The target was an AraC effector-binding domain-containing protein from Brevibacillus.

Target sequence: MEGMVVQVPQKHFIGMSFSGPFQTLVEGMTEHWGKFVARQQEIPLVIHPDVRYDISDENAKYRMYTEYVAVEVEGFERIPERMVAFTIPARTYARFTHVGPMSTVKDTYTQLFQWLAQQGLEMDETALRMERYDAQYIPSMHAPDRPENTYQIFIPLKEV

Starting binder sequence: MSKNEKRAEVIDLLSDKYPDVFDNFPNSKLMRKIINSLSDEEVDEVLTDESGKASEEVIEELQ

Computed backbone of the complex, before any changes:
């Protein structure tokens, strides 16, 4: 699969955060996804109800990672209890689509970085990576070994 | 070699050595650690260390 350079407009999100050392996230993220999916109907003004994002804020110096599982909203009418609201500014991304068992995501990322190198594109390491999931694959609901599992990876790019 | 090319090689190398780590959904965060957050020095150490110690240190930090 070939990558695309896409312009993504500013997006508003409401979601749930989960923070901890890497092992904690490995063990807990499936349940965290399930908790969010179960509460998603509480969020007003959702733009695409079947589309969810996993947005990662990593602090490798302290070995602490924060994941946000969230939906895009039109605005911040009301923030449900124990949820957070945030805005990601408009930015250019390289978009790749993963198709296959989750054990093959490593191959998708290898192809992604090879493609960036071929295009002379650089990731902006100061910006957040986004992963976009729709009804084709919901981590809390679908088995990871399904060959039809599909999601999109958005790598933020430095300005050209 | 660009940082992107090095990242691709690190993914290949670590996934071959530690397949159990790379087999599940939580591996998207492992990919983020390997791909986004390794310093240039850490990437170079993984790629050049014939002993495998640098690779073990990266994997150990993720566990």
């Amino acid at each position: 699969m070939e990558g695309m350079v896409v312009q993504v407009p500013q997006k508003h999100f409401i979601g749930m955060s989960f923070s901890g050392p890497f092992q904690t996230l490995v063990e807990g993220m499936t349940e965290h996804w399930g908790k969010f999916v179960a509460r998603q109907q509480e969020i007003p003004l959702v733009i695409h109800p079947d589309v969810r994002y996993d947005i990662s804020d990593e602090n490798a110096k302290y070995r602490m990672y924060t994941e946000y599982v969230a939906v895009e909203v039109e605005g911040f009418e009301r923030i449900p209890e124990r949820m957070v609201a945030f805005t990601i500014p408009a930015r250019t991304y390289a978009r790749f689509t993963h198709v296959g068992p989750m054990s093959t995501v490593k191959d998708t990322y290898t192809q992604l970085f090879q493609w960036l190198a071929q295009q002379g594109l650089e990731m902006d390491e100061t910006a957040l990576r986004m992963e976009r999931y729709d009804a084709q694959y919901i981590p809390s609901m679908h088995a990871p070994d399904r060959p039809e599992n599909t999601y999109q990876i958005f790598i933020p790019l430095k300005e050209v | 070699m660009s940082k992107n090319e090095k990242r691709a090689e690190v993914i290949d190398l670590l996934s071959d050595k530690y397949p159990d780590v790379f087999d599940n959904f939580p591996n998207s965060k492992l990919m983020r650690k390997i791909i986004n957050s390794l310093s240039d020095e850490e990437v170079d150490e993984v790629l050049t260390d014939e002993s495998g110690k640098a690779s073990e240190e990266v994997i150990e930090e993720l566990q």

All structures and binding outcomes described here were computed rather than measured.

The first variant placed R32H and N36Y in the starting binder, which served as the initial reference, and the pair seemed unfavorable to predicted binding. In the binder's third helix, R32 had hydrogen bonded to target S56, despite lying near the like charge of target R129, and N36 had rested against target M123. The variant could not be placed reliably on the target. Histidine may have been too short for the hydrogen bond, or tyrosine too bulky for its site.

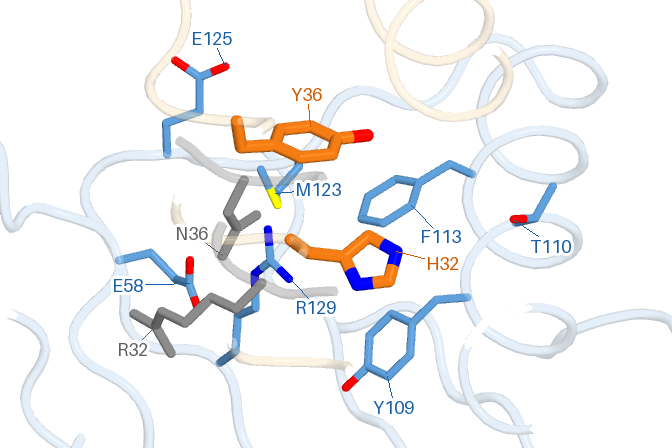
R32H and N36Y are shown near target E58, M123 and R129, with old side chains in gray, new ones in orange and target residues in blue. Only one of the repeated predictions is pictured each time, with dashes for its possible hydrogen bonds; the description keeps to bonds found in a majority of the models.

Following I11Q, the binder was predicted to hold the target less tightly. I11, in the first helix, had nestled among target K106, Y109, T110 and F113. The glutamine's contacts were uncertain, but a polar amide is plausibly costly to bury against aromatic rings that had been covered by hydrocarbon.

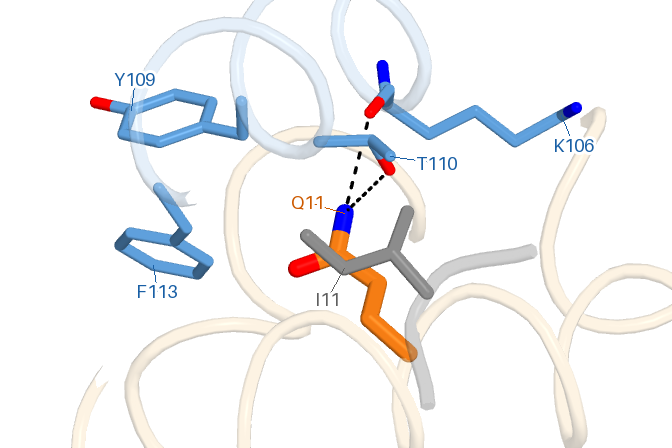
I11Q is shown with target K106, Y109, T110 and F113.

The next mutation modeled was M31Y, and it appeared to impair binding. M31, in the third helix, had lain against target K106 and Y109. No dependable arrangement emerged with tyrosine, whose rigid ring may not have fitted where flexible methionine could.

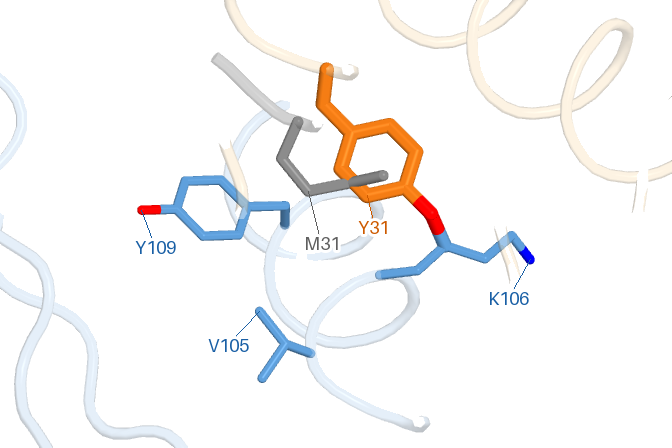
M31Y is shown with target V105, K106 and Y109.

Placed together in the reference, I11F and I35L seemed to weaken predicted binding. Both isoleucines had touched target F113, from the first and third helices respectively. Because the replacements were also hydrophobic, the result suggested that size and shape mattered here, although the variant's geometry was uncertain and neither mutation could be blamed alone.

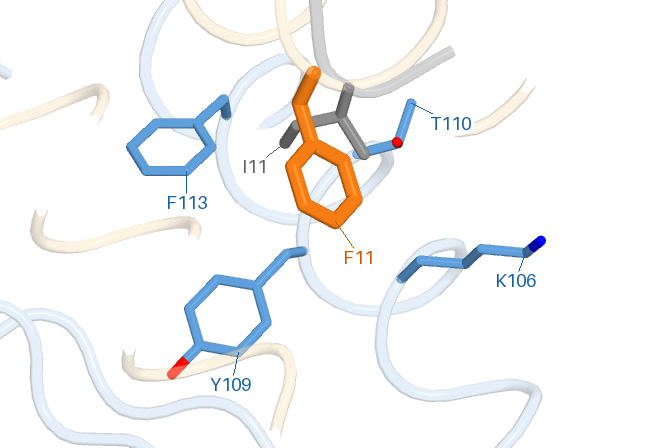
I11F is shown with target K106, Y109, T110 and F113.

Following D23A and K33M, the binder was expected to bind about as tightly as the reference, and neither mutation was kept. D23, in the second helix, had only grazed target S103, while K33, in the third, had brushed target E58 and Y65. There was probably little to lose from such marginal contacts, though the variant's own placement was doubtful.

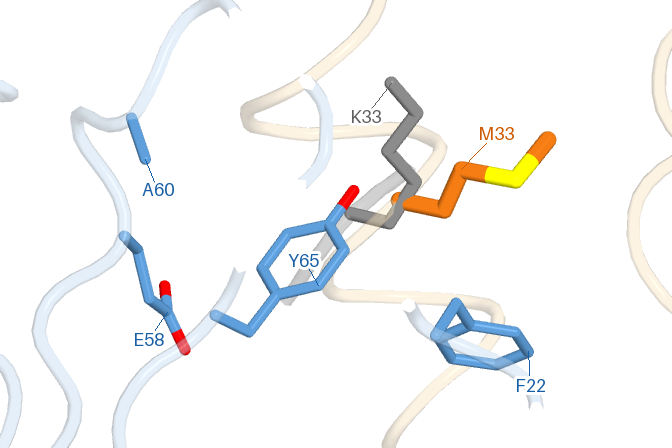
K33M is shown with target F22, E58, A60 and Y65.

S28K and L62K were modeled next, and they appeared to impair binding. S28, in the third helix, had made no lasting contact, whereas L62, in the fifth, had leaned on target F22. The new contacts could not be established, but replacing a leucine beside an aromatic ring with charged lysine may have cost a useful hydrophobic interaction.

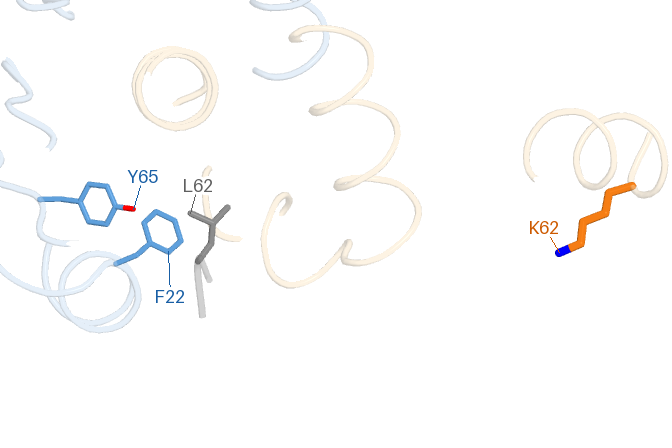
L62K is shown near target F22 and Y65, with the variant overlaid on the reference pose.

K3R and I35R, when introduced into the reference, seemed unfavorable to computed binding. K3, in the first helix, had formed a salt bridge with target E125, which arginine could in principle preserve. I35R was the harsher change chemically, putting a charge where hydrocarbon had met target F113. That made it the likelier cause, although no reliable structure was available to confirm this.

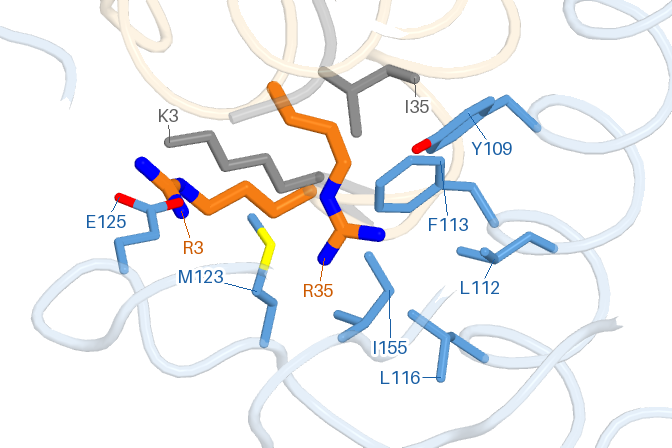
I35R and K3R are shown near target Y109, F113 and E125, with the variant overlaid on the reference pose.

With I11V and S15T, the binder was predicted to bind less tightly. Valine shortened the side chain that had reached target K106, Y109, T110 and F113, while threonine added a methyl group where S15 had met target K106. The new contacts were unresolved. Reduced hydrophobic coverage could have contributed, as could another beta-branched residue in the first helix.

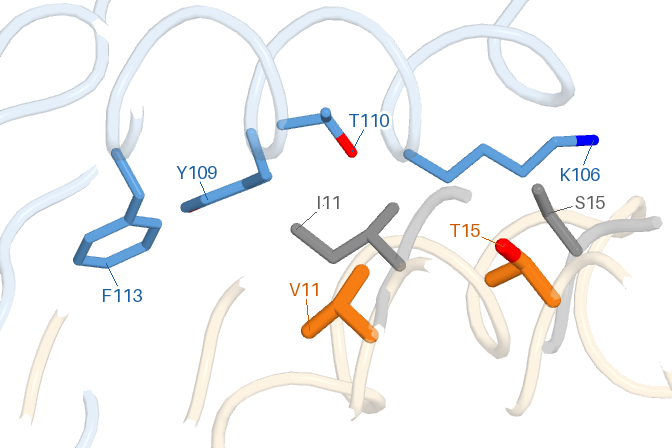
I11V and S15T are shown with target K106, Y109, T110 and F113.

The next model combined N4Y with S28D, and binding appeared to suffer. N4, in the first helix, had fitted against target F113, L116 and A117 and hydrogen bonded to the backbone of target L121, while binder S28 had lacked a steady partner. The variant had no trustworthy pose, but tyrosine probably could not reproduce the small amide's fit and hydrogen bond.

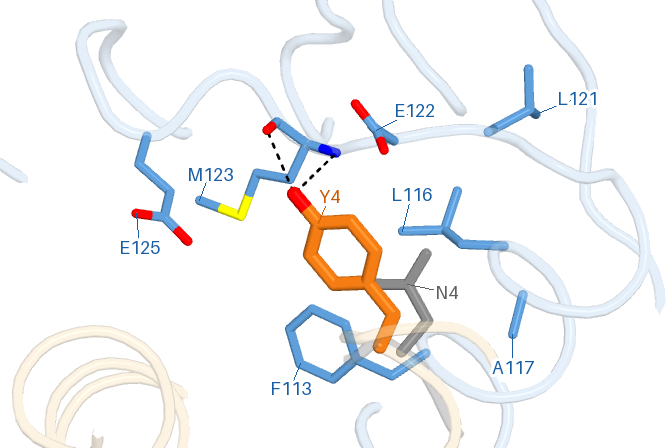
N4Y is shown with target F113, L116, A117 and L121.

Adding E5A and L62Q to the reference seemed detrimental to predicted binding. E5, in the first helix, had touched target A117, and binder L62 had covered target F22. This complex was also too uncertain to interpret. Still, both polar replacements of L62 had now appeared in poorer variants, consistent with a hydrophobic preference there, though neither was tested alone.

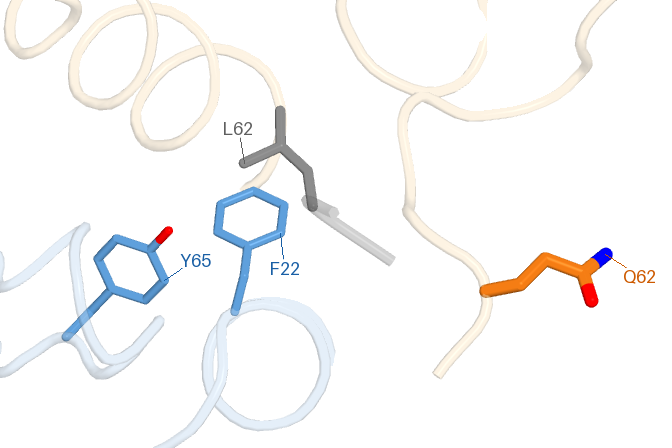
L62Q is shown near target F22 and Y65, with the variant overlaid on the reference pose.

Following N36S, the binder was predicted to bind more tightly, and this variant replaced the starting design as the reference. Asparagine had rested on target M123, whereas the smaller serine hydrogen bonded to target E58 and R129. Nearby, binder S28 gained a hydrogen bond to target E131 and binder R32 a salt bridge to target E67, although binder K33 came near the like charge of target R63. The short hydroxyl side chain may have let the third helix settle better against these charged strands.

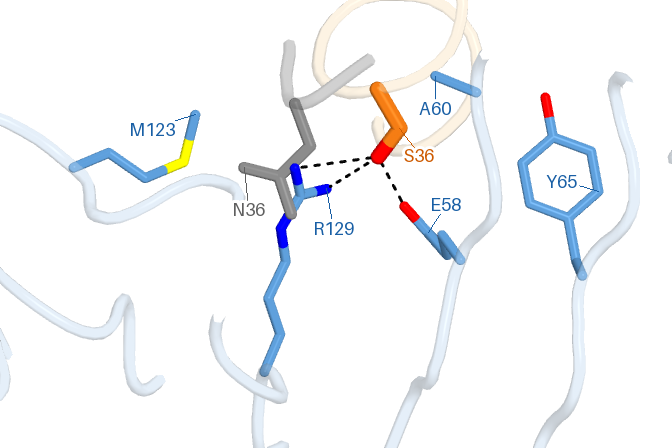
N36S is shown with target E58, M123 and R129.

What was modeled next was S28P with R32M, and the pair appeared to enhance binding greatly. Both were carried forward. In the previous reference, S28 had hydrogen bonded to target E131, and R32 had formed salt bridges with target D54, E58, E67 and E131. Now the binder shifted, bringing P28 against target M102 and M32 against target V105, K106 and Y109.

Binder K29 moved from target F22 to M102 and V105, and binder I11 and M31 lost touch with target K106. The acidic cluster still had a partner, because binder K33 now paired with target D54, E67 and E131. The gain plausibly came from adding hydrophobic contact while keeping those charges satisfied, but the mutations' separate shares were unknown.

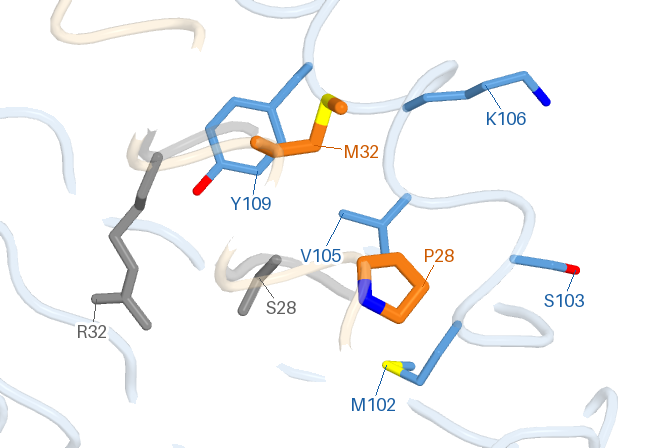
R32M and S28P are shown with target M102, V105, K106 and Y109, with the earlier binder overlaid on the new pose.

I34H and S36D, when placed in this new reference, seemed strongly unfavorable to predicted binding. In the third helix, I34 had lain against target F22 and Y65; histidine kept the former contact and hydrogen bonded to the latter. Aspartate replaced serine's hydrogen bonds to target R129 with a salt bridge. Elsewhere, binder K29 gained salt bridges, but binder R7, A8 and P26 lost their respective contacts with target E125, T110 and V26. The new polar pairings may have come at the expense of the wider fit.

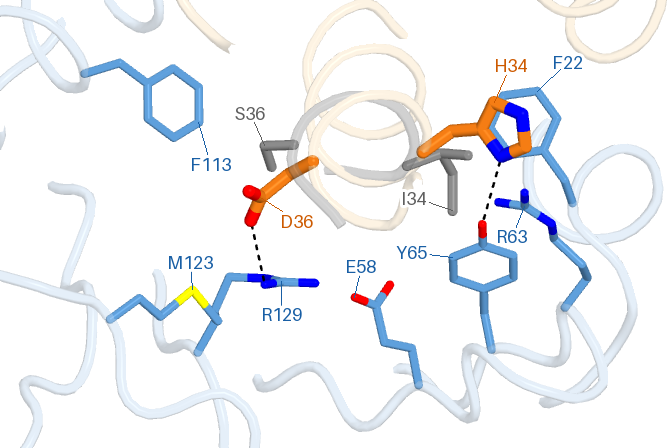
S36D and I34H are shown with target F22, Y65, F113 and R129.

After S15D and I34V, the binder was expected to bind about as tightly as the reference, which stayed unchanged. Valine preserved isoleucine's contacts with target F22 and Y65. D15 remained against target K106 and added a salt bridge to it, as did binder D23. These bridges brought no evident net benefit, perhaps because surface charges already interact well with water.

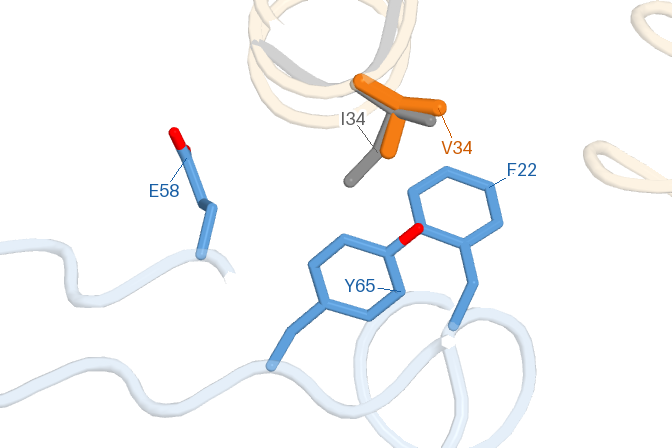
I34V is shown with target F22, E58 and Y65.

E5V and K33R were then modeled together, and they appeared to impair binding severely. Valine only skimmed target A117, where E5 had made firmer contact. K33 had bridged to target D54, E67 and E131 and hydrogen bonded to target S56, but arginine kept only the E67 bridge and lay against target S56 and Y65. Binder K29 took over target D54 and E131, leaving target M102, V105 and Y151. Arginine's broader head may have fitted the acidic site poorly. The earlier tolerance of K33M belonged to the old pose, in which this position was peripheral.

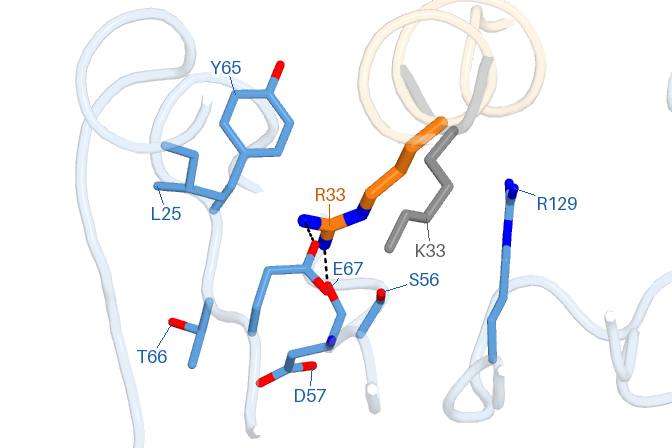
K33R is shown with target S56, Y65 and E67.

Introduced into the reference, R7T and I34G seemed favorable to predicted binding, and both were kept. In the first helix, T7 still touched target F113 but lacked arginine's salt bridge to target E125. Glycine gave up target Y65 and scarcely reached target F22. These local losses did not explain the improvement. Changes elsewhere may have helped, as binder F22 gained contact with target K106 and binder D40 no longer sat near the like charge of target E125.

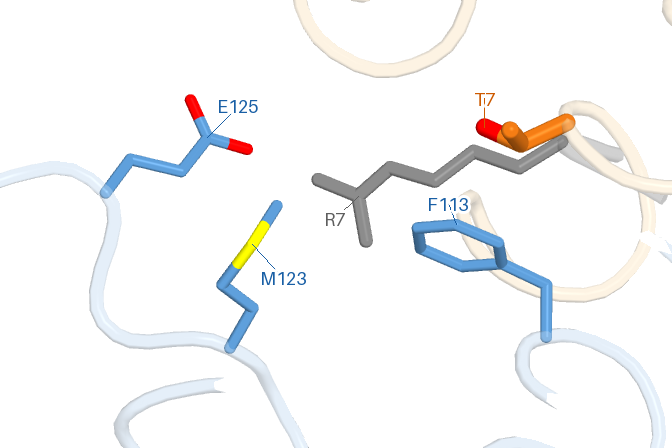
R7T is shown with target F113, M123 and E125.

Following T7R and F25H, the binder was predicted to bind about as tightly as the updated reference, and the pair was not retained. Arginine restored the salt bridge to target E125, but binder D40 again approached that same acid. In a binder loop, F25 had touched target F22 and V26, and histidine kept only V26. Binder I11 gained contact with target F113, while binder D12 and E61 lost their bonds to target T110 and R63. The gains and losses may have roughly canceled.

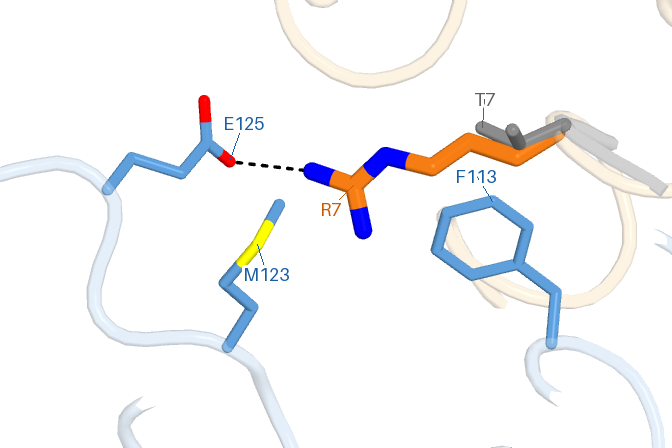
T7R is shown with target F113, M123 and E125.

The best design overall carried R7T, S28P, R32M, I34G and N36S. It had a confidently modeled interface and was predicted to bind far better than the starting binder.

Final sequence: MSKNEKTAEVIDLLSDKYPDVFDNFPNPKLMMKGISSLSDEEVDEVLTDESGKASEEVIEELQ

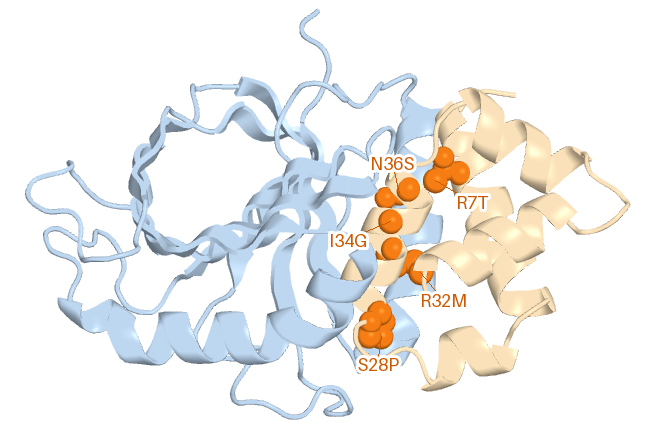
The whole final complex is shown with the target in pale blue, the binder in pale orange and the side chains that differ from the start as orange spheres.

Against this target, the predictions favored a third helix that combined hydrophobic contact with a well-placed positive charge. Binder P28, K29 and M32 together covered target M102, V105 and Y109, and binder L30 sat among target F22, L25, V26 and M29. Lysine at position 33 suited the cluster of target D54, E67 and E131, while a small, neutral serine at position 36 hydrogen bonded to target R129. Position 34 did not need a large side chain.

Along the first helix, the predictions favored asparagine at position 4 for the backbone of target L121 and isoleucine at position 11 against target Y109, with threonine sufficient at position 7. Hydrophobic F25 and L62 of the binder covered target F22. The changes to avoid, with the caution that most were tested in pairs, were replacing I11, putting tyrosine at positions 4, 31 or 36, introducing arginine at 33 or 35, making position 62 polar, and combining H34 with D36. Extra salt bridges were no guarantee of better predicted binding, especially when contacts elsewhere were lost.